The target is the late promoter transcription accessory protein from Caudoviricetes.

Target sequence: MILKQLVEISSTLQCSLFEAASIYCEEHDLEQEAFVQILDKHVLDQIRNSAVQDRKVRKCIQEPTATLF

Starting nanobody binder, numbered sequentially along its chain: AVQLQASGGGFVQPGGSLRLSCAASGFLAGGGYMNWFRQAPGKEREFVSEIRIRKGTTYYADSVKGRFTISRDNSKNTVYLQMNSLRAEDTATYYCAKIFRGRGSDSAYIYWGQGTQVTVSS

Here is the predicted structure of the unmutated complex.
């Protein structure tokens, strides 16, 4: 059920699943290490993938778009 | 989205009391931090008080400590600001805000309510 809560946070605040996990930890007084221990592997992988996508988007925005197509 | 409705403002004499309310609705109404801010004409909006909804931890600006008390009723998703010993300098529009912060993050997500006027005058 943690994934469902993370998705609800993500959709309501319009934030990534990674940011939703950070907010969840603040709400529940969870350190990141403790949070990782209570997650199913599939959920943890989804959060990690979200963090990678966030960094890819930021890199593209920071670089000039010299070629448009 | 989270929606906030502030109420309870009015006119009061110096030394008097008022109780403000902020009701939250929508998804996540039962979480985050509820804040009160105020803004007098020609001044910047300033922090007044904060309550952490799930834990109940409170914080106050120095200018209101001992006079104002923030509290919650989680069954109604409502936060109250009890304002005692009111002074002319407390005259302002009071705003509630709901804030979500990530642990170890610089990011904050803020929802503002409409203001309610408090006027302290003889």
């Amino acid at each position: 059920m943690i994934l469902k809560q993370l998705v609800e946070i993500s959709s309501t605040l319009q934030c990534s699943l990674f940011e939703a996990a950070s907010i969840y930890c603040e709400e529940h007084d969870l350190e990141q290490e403790a949070f990782v221990q209570i997650l199913d592997k599939h959920v943890l992988d989804q959060i990690r993938n979200s963090a990678v996508q966030d960094r890819k988007v930021r890199k593209c925005i920071q670089e000039p778009t010299a070629t448009l197509f | 989205a989270v929606q906030l409705q502030a109420s309870g403002g009015g006119f009061v004499q110096p030394g008097g009391s008022l109780r403000l309310s902020c009701a939250a609705s929508g998804f996540l109404a039962g979480g985050g931090y509820m804040n009160w801010f105020r803004q007098a004409p020609g001044k910047e909006r300033e922090f007044v008080s904060e309550i952490r909804i799930r834990k109940g931890t409170t914080y106050y600006a120095d200018s209101v400590k001992g006079r104002f008390t923030i509290s919650r009723d989680n069954s109604k998703n409502t936060v109250y600001l009890q304002m005692n010993s009111l002074r002319a300098e407390d005259t302002a529009t009071y705003y509630c805000a709901k804030i979500f912060r990530g642990r170890g993050s610089d990011s904050a997500y803020i929802y503002w309510g409409q203001g309610t006027q408090v006027t302290v005058s003889s």

All structures and binding effects described here are computed predictions, and none has been measured.

Q: What happens when the binder takes F27D in its CDR1 loop and I110T in CDR3?

A: Predicted affinity rises sharply, and this variant becomes the template for further edits. The contacts do not explain the gain. Binder F27 lies against the target's E8 and T12, whereas D27 keeps T12 but brings a negative charge near E8. Neither residue at 110 holds a steady contact.

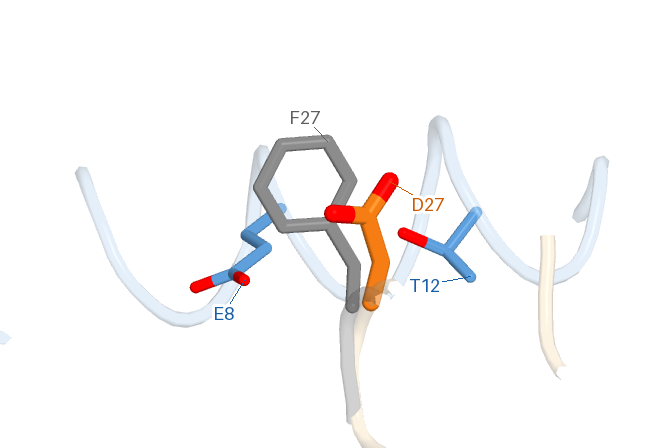
F27D beside target E8 and T12, with the old side chain gray, the new one orange and target residues blue. In every panel, a dashed line is a polar contact in that particular model; only those that persist from model to model count as bonds in the text.

Q: How do R101M and Y111N, both in CDR3, fare?

A: The variant ranks far lower, so the template stays. Binder R101 only grazes the target, while Y111 covers target L13 and hydrogen-bonds to the T12 backbone. Losing that ring may matter, but the variant cannot be placed reliably.

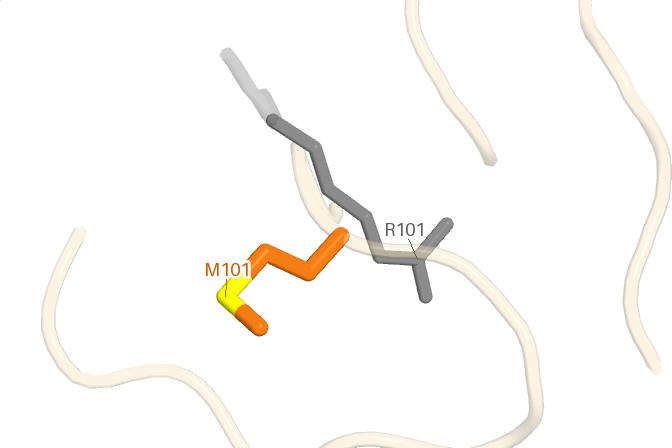
R101M laid onto the template's pose, with no target residue near enough to draw.

Q: What about F100Y and G102L in the same loop?

A: The modelled interaction gets stronger, and both edits join the template. Y100 keeps the phenylalanine's contacts with target L13 and I23. Where G102 only brushes a target helix, L102 rests against its E19, S22 and I23, plausibly filling empty space, though neither edit is tested alone. Binder Y109 also gains packing against E19, while Y111 loses its bond to T12.

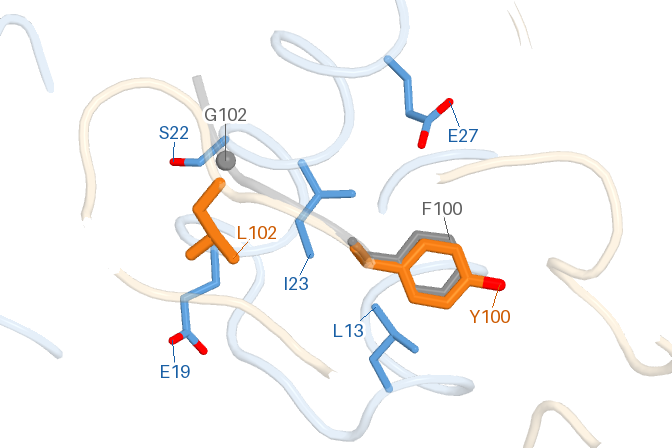
F100Y and G102L with target L13, E19, S22, I23 and E27.

Q: Where do G31N in CDR1 and Y100W in CDR3 leave the design?

A: Predicted affinity is about unchanged, and neither edit is kept. N31 leans on target E27, which glycine hardly reaches, and W100 meets the same L13 and I23 as tyrosine. Position 100 seems to tolerate different aromatic rings.

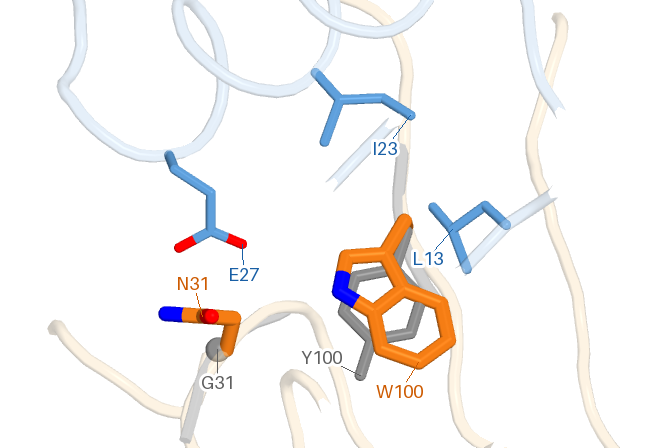
Y100W and G31N with target L13, I23 and E27.

Q: Suppose CDR3 takes R101G and R103I. What follows?

A: Predicted affinity falls steeply, and the edits are dropped. R101 makes little contact, but R103 forms salt bridges with target E26 and D29 and a hydrogen bond to the L30 backbone. An isoleucine side chain can do neither, a likely cause, although no dependable structure emerges.

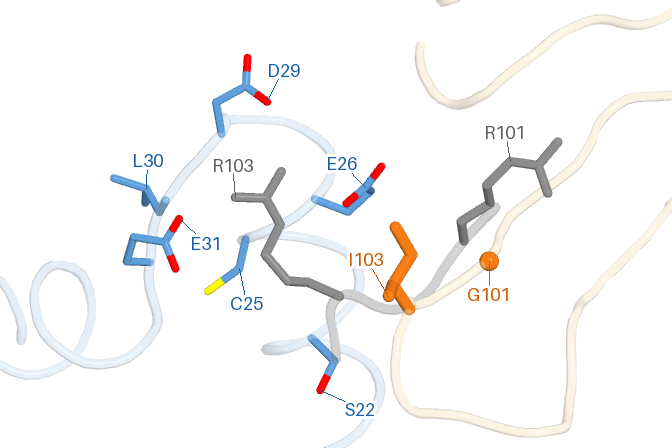
R103I and R101G on the template's pose, with target S22, C25, E26, D29, L30 and E31.

Q: What comes of one edit in each loop, G31L, I53L and A108P?

A: This variant ranks higher and becomes the template. L31 settles against target E27, while positions 53 and 108 have no steady contact before or after. Binder R52 gains a hydrogen bond to the E27 backbone, R101 now rests on E26, and D27 no longer sits near E8, though Y109 leaves L13. The edits may adjust loop shape, but their shares cannot be separated.

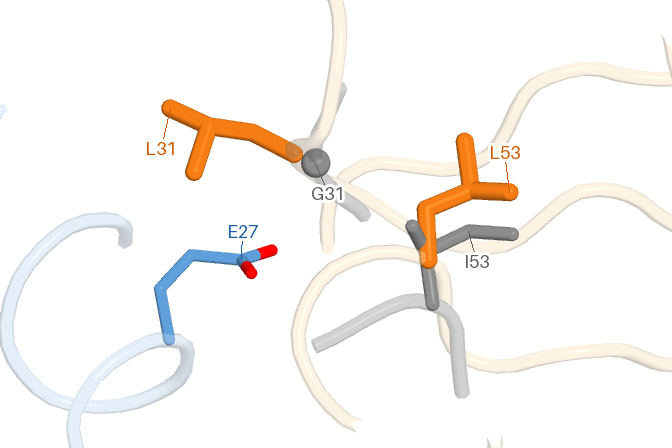
G31L and I53L with target E27.

Q: How does the binder respond to G26A and Y33D in CDR1, with R103K in CDR3?

A: Predicted affinity is lower, so the template stands. A26 has no steady contact. Binder Y33 hydrogen-bonds to target E26, whereas D33 puts a negative charge near E27. K103 keeps the salt bridge to E26 but loses those to D29 and E31, and binder R52 loses its bonds too. Both the added acid and the shorter base probably suit this acidic patch poorly.

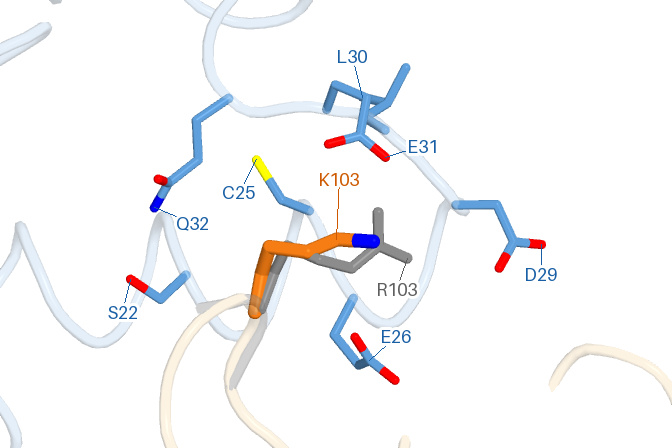
R103K with target S22, C25, E26, D29, L30, E31 and Q32.

Q: And Y100L, L102G and R103I together in CDR3?

A: The modelled interaction gets much weaker, and none is retained. In the template, Y100 and L102 both touch target I23, and R103 pairs with three acids. The new arrangement is uncertain, but the edits plausibly cost both packing and charge pairing.

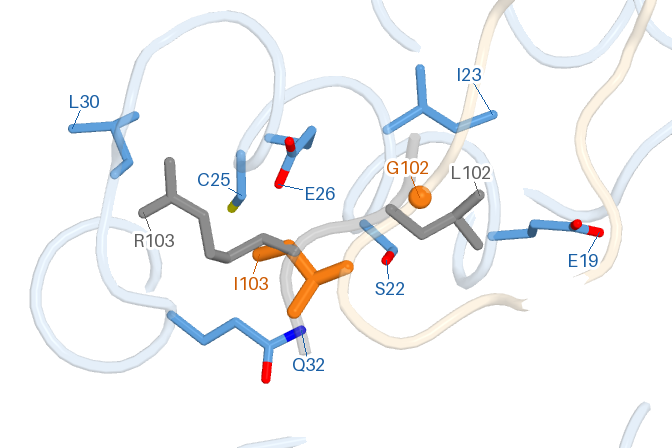
R103I and L102G with target E19, S22, I23, C25, E26, L30 and Q32.

Q: What do R54K in CDR2 and R101Y and Y111R in CDR3 do?

A: The variant ranks far below the template and is set aside. K54 keeps a hydrogen bond to the target's E27 backbone but loses arginine's packing against E27 and H28. Y101 still rests on E26. R111 bonds to the L13 backbone instead of covering that leucine, and binder Y33 loses its bond to E26. Preserving charge at 54 may not make up for lost surface contact.

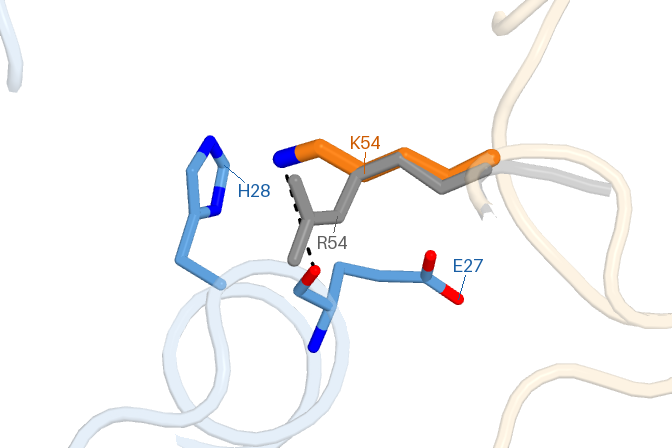
R54K near target E27 and H28, with the old binder laid onto the new pose.

Q: Consider R103P and Y109F in CDR3. How do they compare?

A: Predicted affinity is far lower, leaving the template in place. P103 touches target S22 and E26, but proline has neither a charge nor a backbone NH, and the salt bridges and the backbone bond to S22 vanish. F109 lacks the hydroxyl that bonds to E19. Binder L102 also leaves S22 and I23, and a new bridge from R54 to D29 apparently cannot compensate.

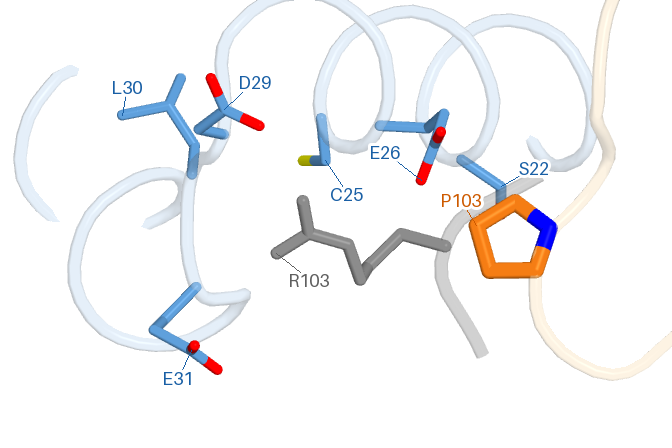
R103P with target S22, C25, E26, D29, L30 and E31.

Q: What if Y100L and R103I are made with L102 left in place?

A: Predicted affinity again falls a long way, and the pair is discarded. There is no trustworthy structure to inspect, but keeping L102 evidently does not offset replacing the ring at 100 and the arginine at 103 together.

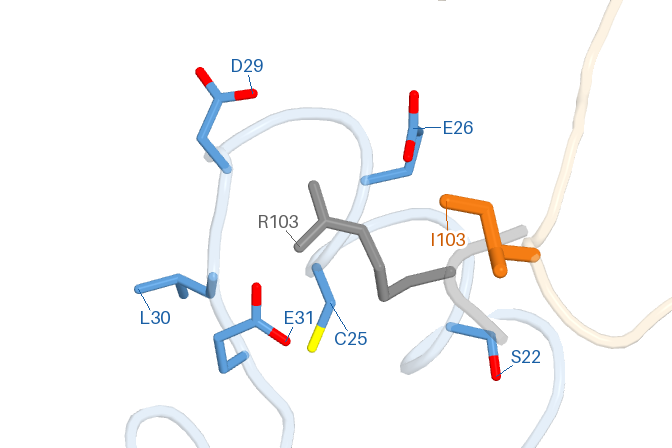
R103I on the template's pose, with target S22, C25, E26, D29, L30 and E31.

Q: How about L31F in CDR1 with Y100L and R101A in CDR3?

A: This variant ranks much lower and is not kept. The replaced residues touch target E27, the L13 and I23 pair, and E26, respectively, and their successors cannot be positioned with confidence. R103 is still present, so it is not sufficient on its own.

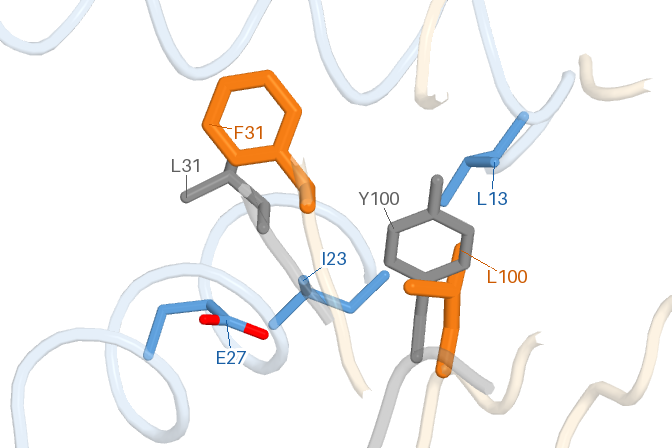
L31F and Y100L on the template's pose, with target L13, I23 and E27.

Q: What results from D27F and Y33R in CDR1 plus R103P in CDR3?

A: The modelled interaction gets far weaker, so the template holds. Position 27 only skims target T12 either way. R33 replaces a hydrogen bond to E26 with a salt bridge, but P103 scarcely reaches S22 and E26, and binder R52 loses its bonds to the target backbone. An arginine at 33 seems no substitute for one at 103.

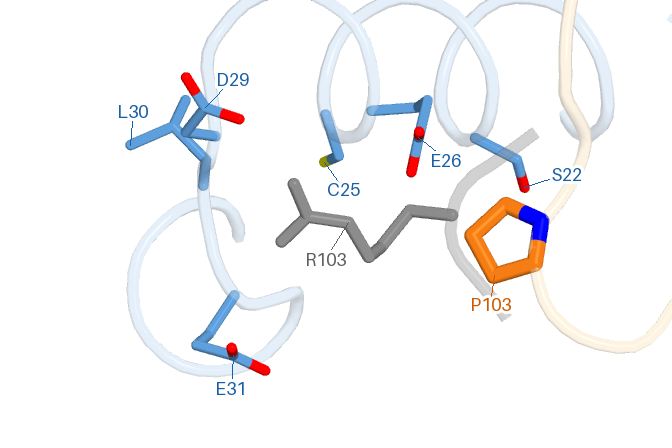
R103P alongside target S22, C25, E26, D29, L30 and E31.

Q: Now take R52H in CDR2 and Y109H in CDR3. What happens?

A: Predicted affinity falls heavily, and both are dropped. R52 bridges to target D29 and bonds to the backbone of E26 and E27, while H52 manages only a hydrogen bond to E27. H109 gives up tyrosine's hold on C15 and E19 for glancing contacts. Histidine, shorter and mostly neutral, may lack the reach at either site.

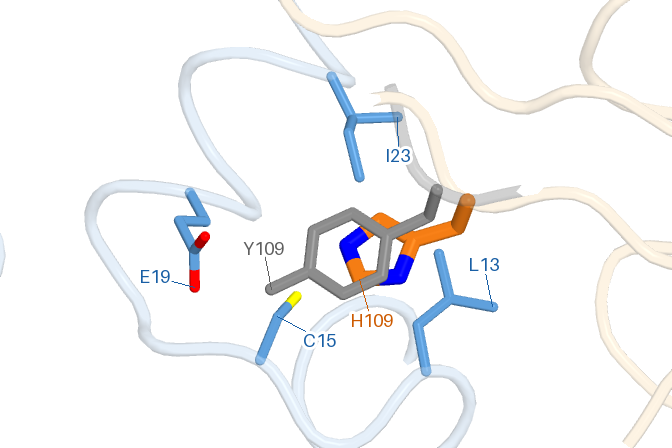
Y109H with target L13, C15, E19 and I23.

Q: Where does R52N in CDR2, combined with L102G and Y109F in CDR3, rank?

A: It ranks far lower, and the template is unchanged. N52 has no steady contact, and G102 merely brushes the helix that leucine rests on. F109 lies against target C15, E19 and I23 without the hydrogen bond to E19. Binder R54 picks up a salt bridge to D29, seemingly too little to balance these losses.

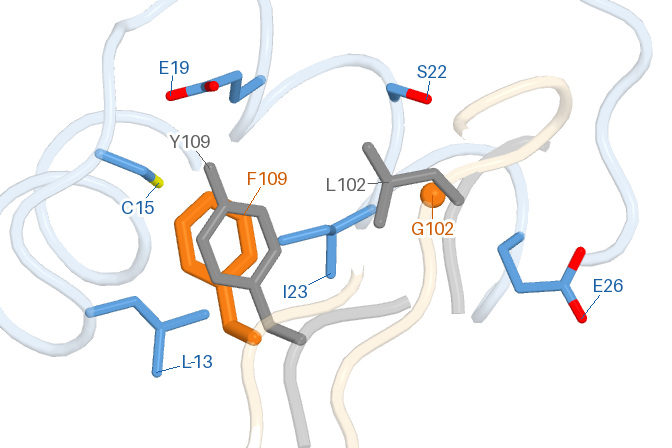
Y109F and L102G with target L13, C15, E19, S22, I23 and E26.

Q: What is the effect of L31N and G32L in CDR1 with Y109A in CDR3?

A: Predicted affinity is much lower, and nothing carries forward. Binder G32 bonds through its backbone to target E27, where a side chain might not fit, and alanine cannot reproduce Y109's contacts with C15 and E19. These remain inferences, since the variant's placement is unresolved.

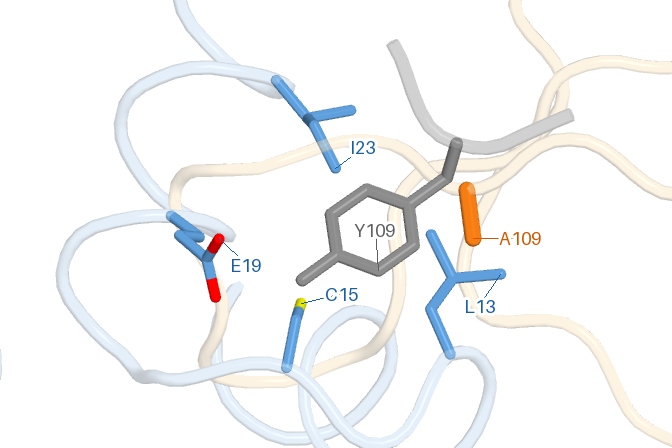
Y109A on the template's pose, with target L13, C15, E19 and I23.

Q: How do Y33L in CDR1 and Y100M in CDR3 turn out?

A: The modelled interaction gets much weaker, so both tyrosines stay. No reliable complex is predicted. Leucine cannot supply Y33's hydrogen bond to target E26, and flexible methionine may cover L13 and I23 less well than a ring.

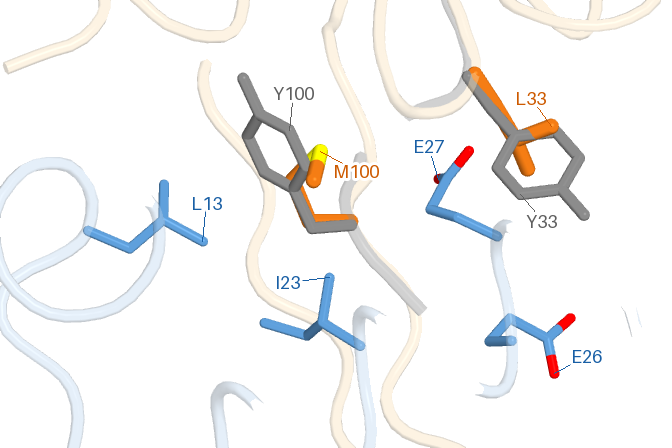
Y100M and Y33L with target L13, I23, E26 and E27.

Q: And if CDR1 takes L31S and G32Y while CDR3 takes Y109F?

A: The variant ranks far lower and is passed over, with its binding geometry uncertain. Serine offers target E27 less surface than leucine, tyrosine at 32 may crowd the backbone contact there, and F109 has no hydroxyl for E19. Any of these could contribute.

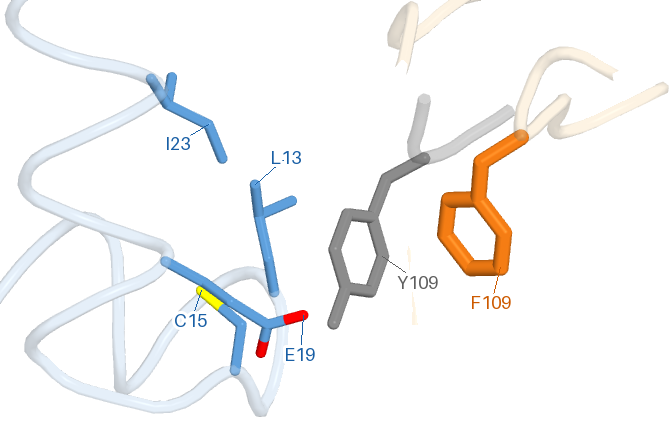
Y109F on the template's pose, with target L13, C15, E19 and I23.

Q: What do Y33R, L53V and L102G, one in each loop, bring?

A: Predicted affinity falls sharply, and the template remains. R33 forms a salt bridge with target E26, and V53 has no steady contact. G102 exchanges leucine's packing for a backbone bond to E26. Meanwhile binder Y100 loses I23, R103 loses its backbone bond to S22, and D27 nears E8 again. L102 may help seat its neighbours.

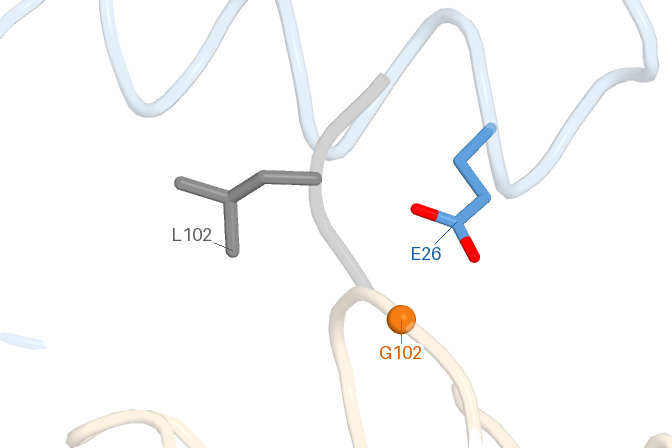
L102G near target E26, with the old binder laid onto the new pose.

The best design overall carries F27D, G31L, I53L, F100Y, G102L, A108P and I110T. It ranks far higher than the start, and its interface is predicted with confidence.

Its sequence: AVQLQASGGGFVQPGGSLRLSCAASGDLAGLGYMNWFRQAPGKEREFVSEIRLRKGTTYYADSVKGRFTISRDNSKNTVYLQMNSLRAEDTATYYCAKIYRLRGSDSPYTYWGQGTQVTVSS

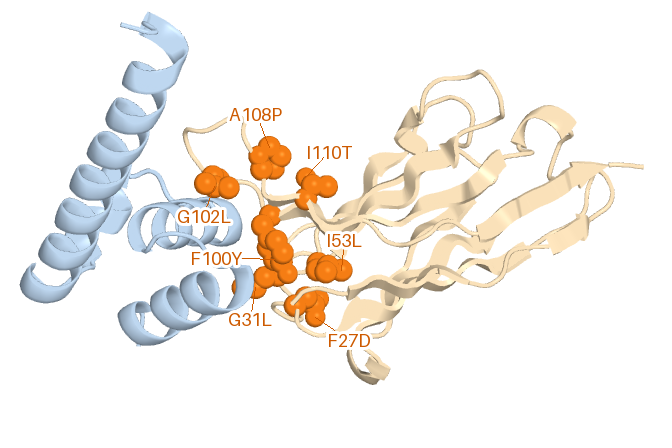
The whole final complex, with the target pale blue, the binder pale orange and side chains that differ from the start as orange spheres.

The predictions favor a binder that meets the target's acidic stretch with positive charge and hydrogen-bond donors. Binder R103 pairs with target E26, D29 and E31, while R52 and K55 bridge to D29, R54 lies along E27 and H28, and Y33 bonds to E26. On the neighbouring helical surface they favor close packing: an aromatic ring at binder position 100 over target L13 and I23, leucine at 102 against E19, S22 and I23, and L28 and Y111 on L13. Binder Y109 adds a hydroxyl for target E19, and L31 and G32 sit against E27.

The predictions disfavor replacing binder R52, R103 or the tyrosines at 33, 109 and 111, as well as removing the ring at 100, returning 102 to glycine or adding bulk at 32. Because every variant combines edits, these preferences rest on patterns across variants, and none is established for a single position alone.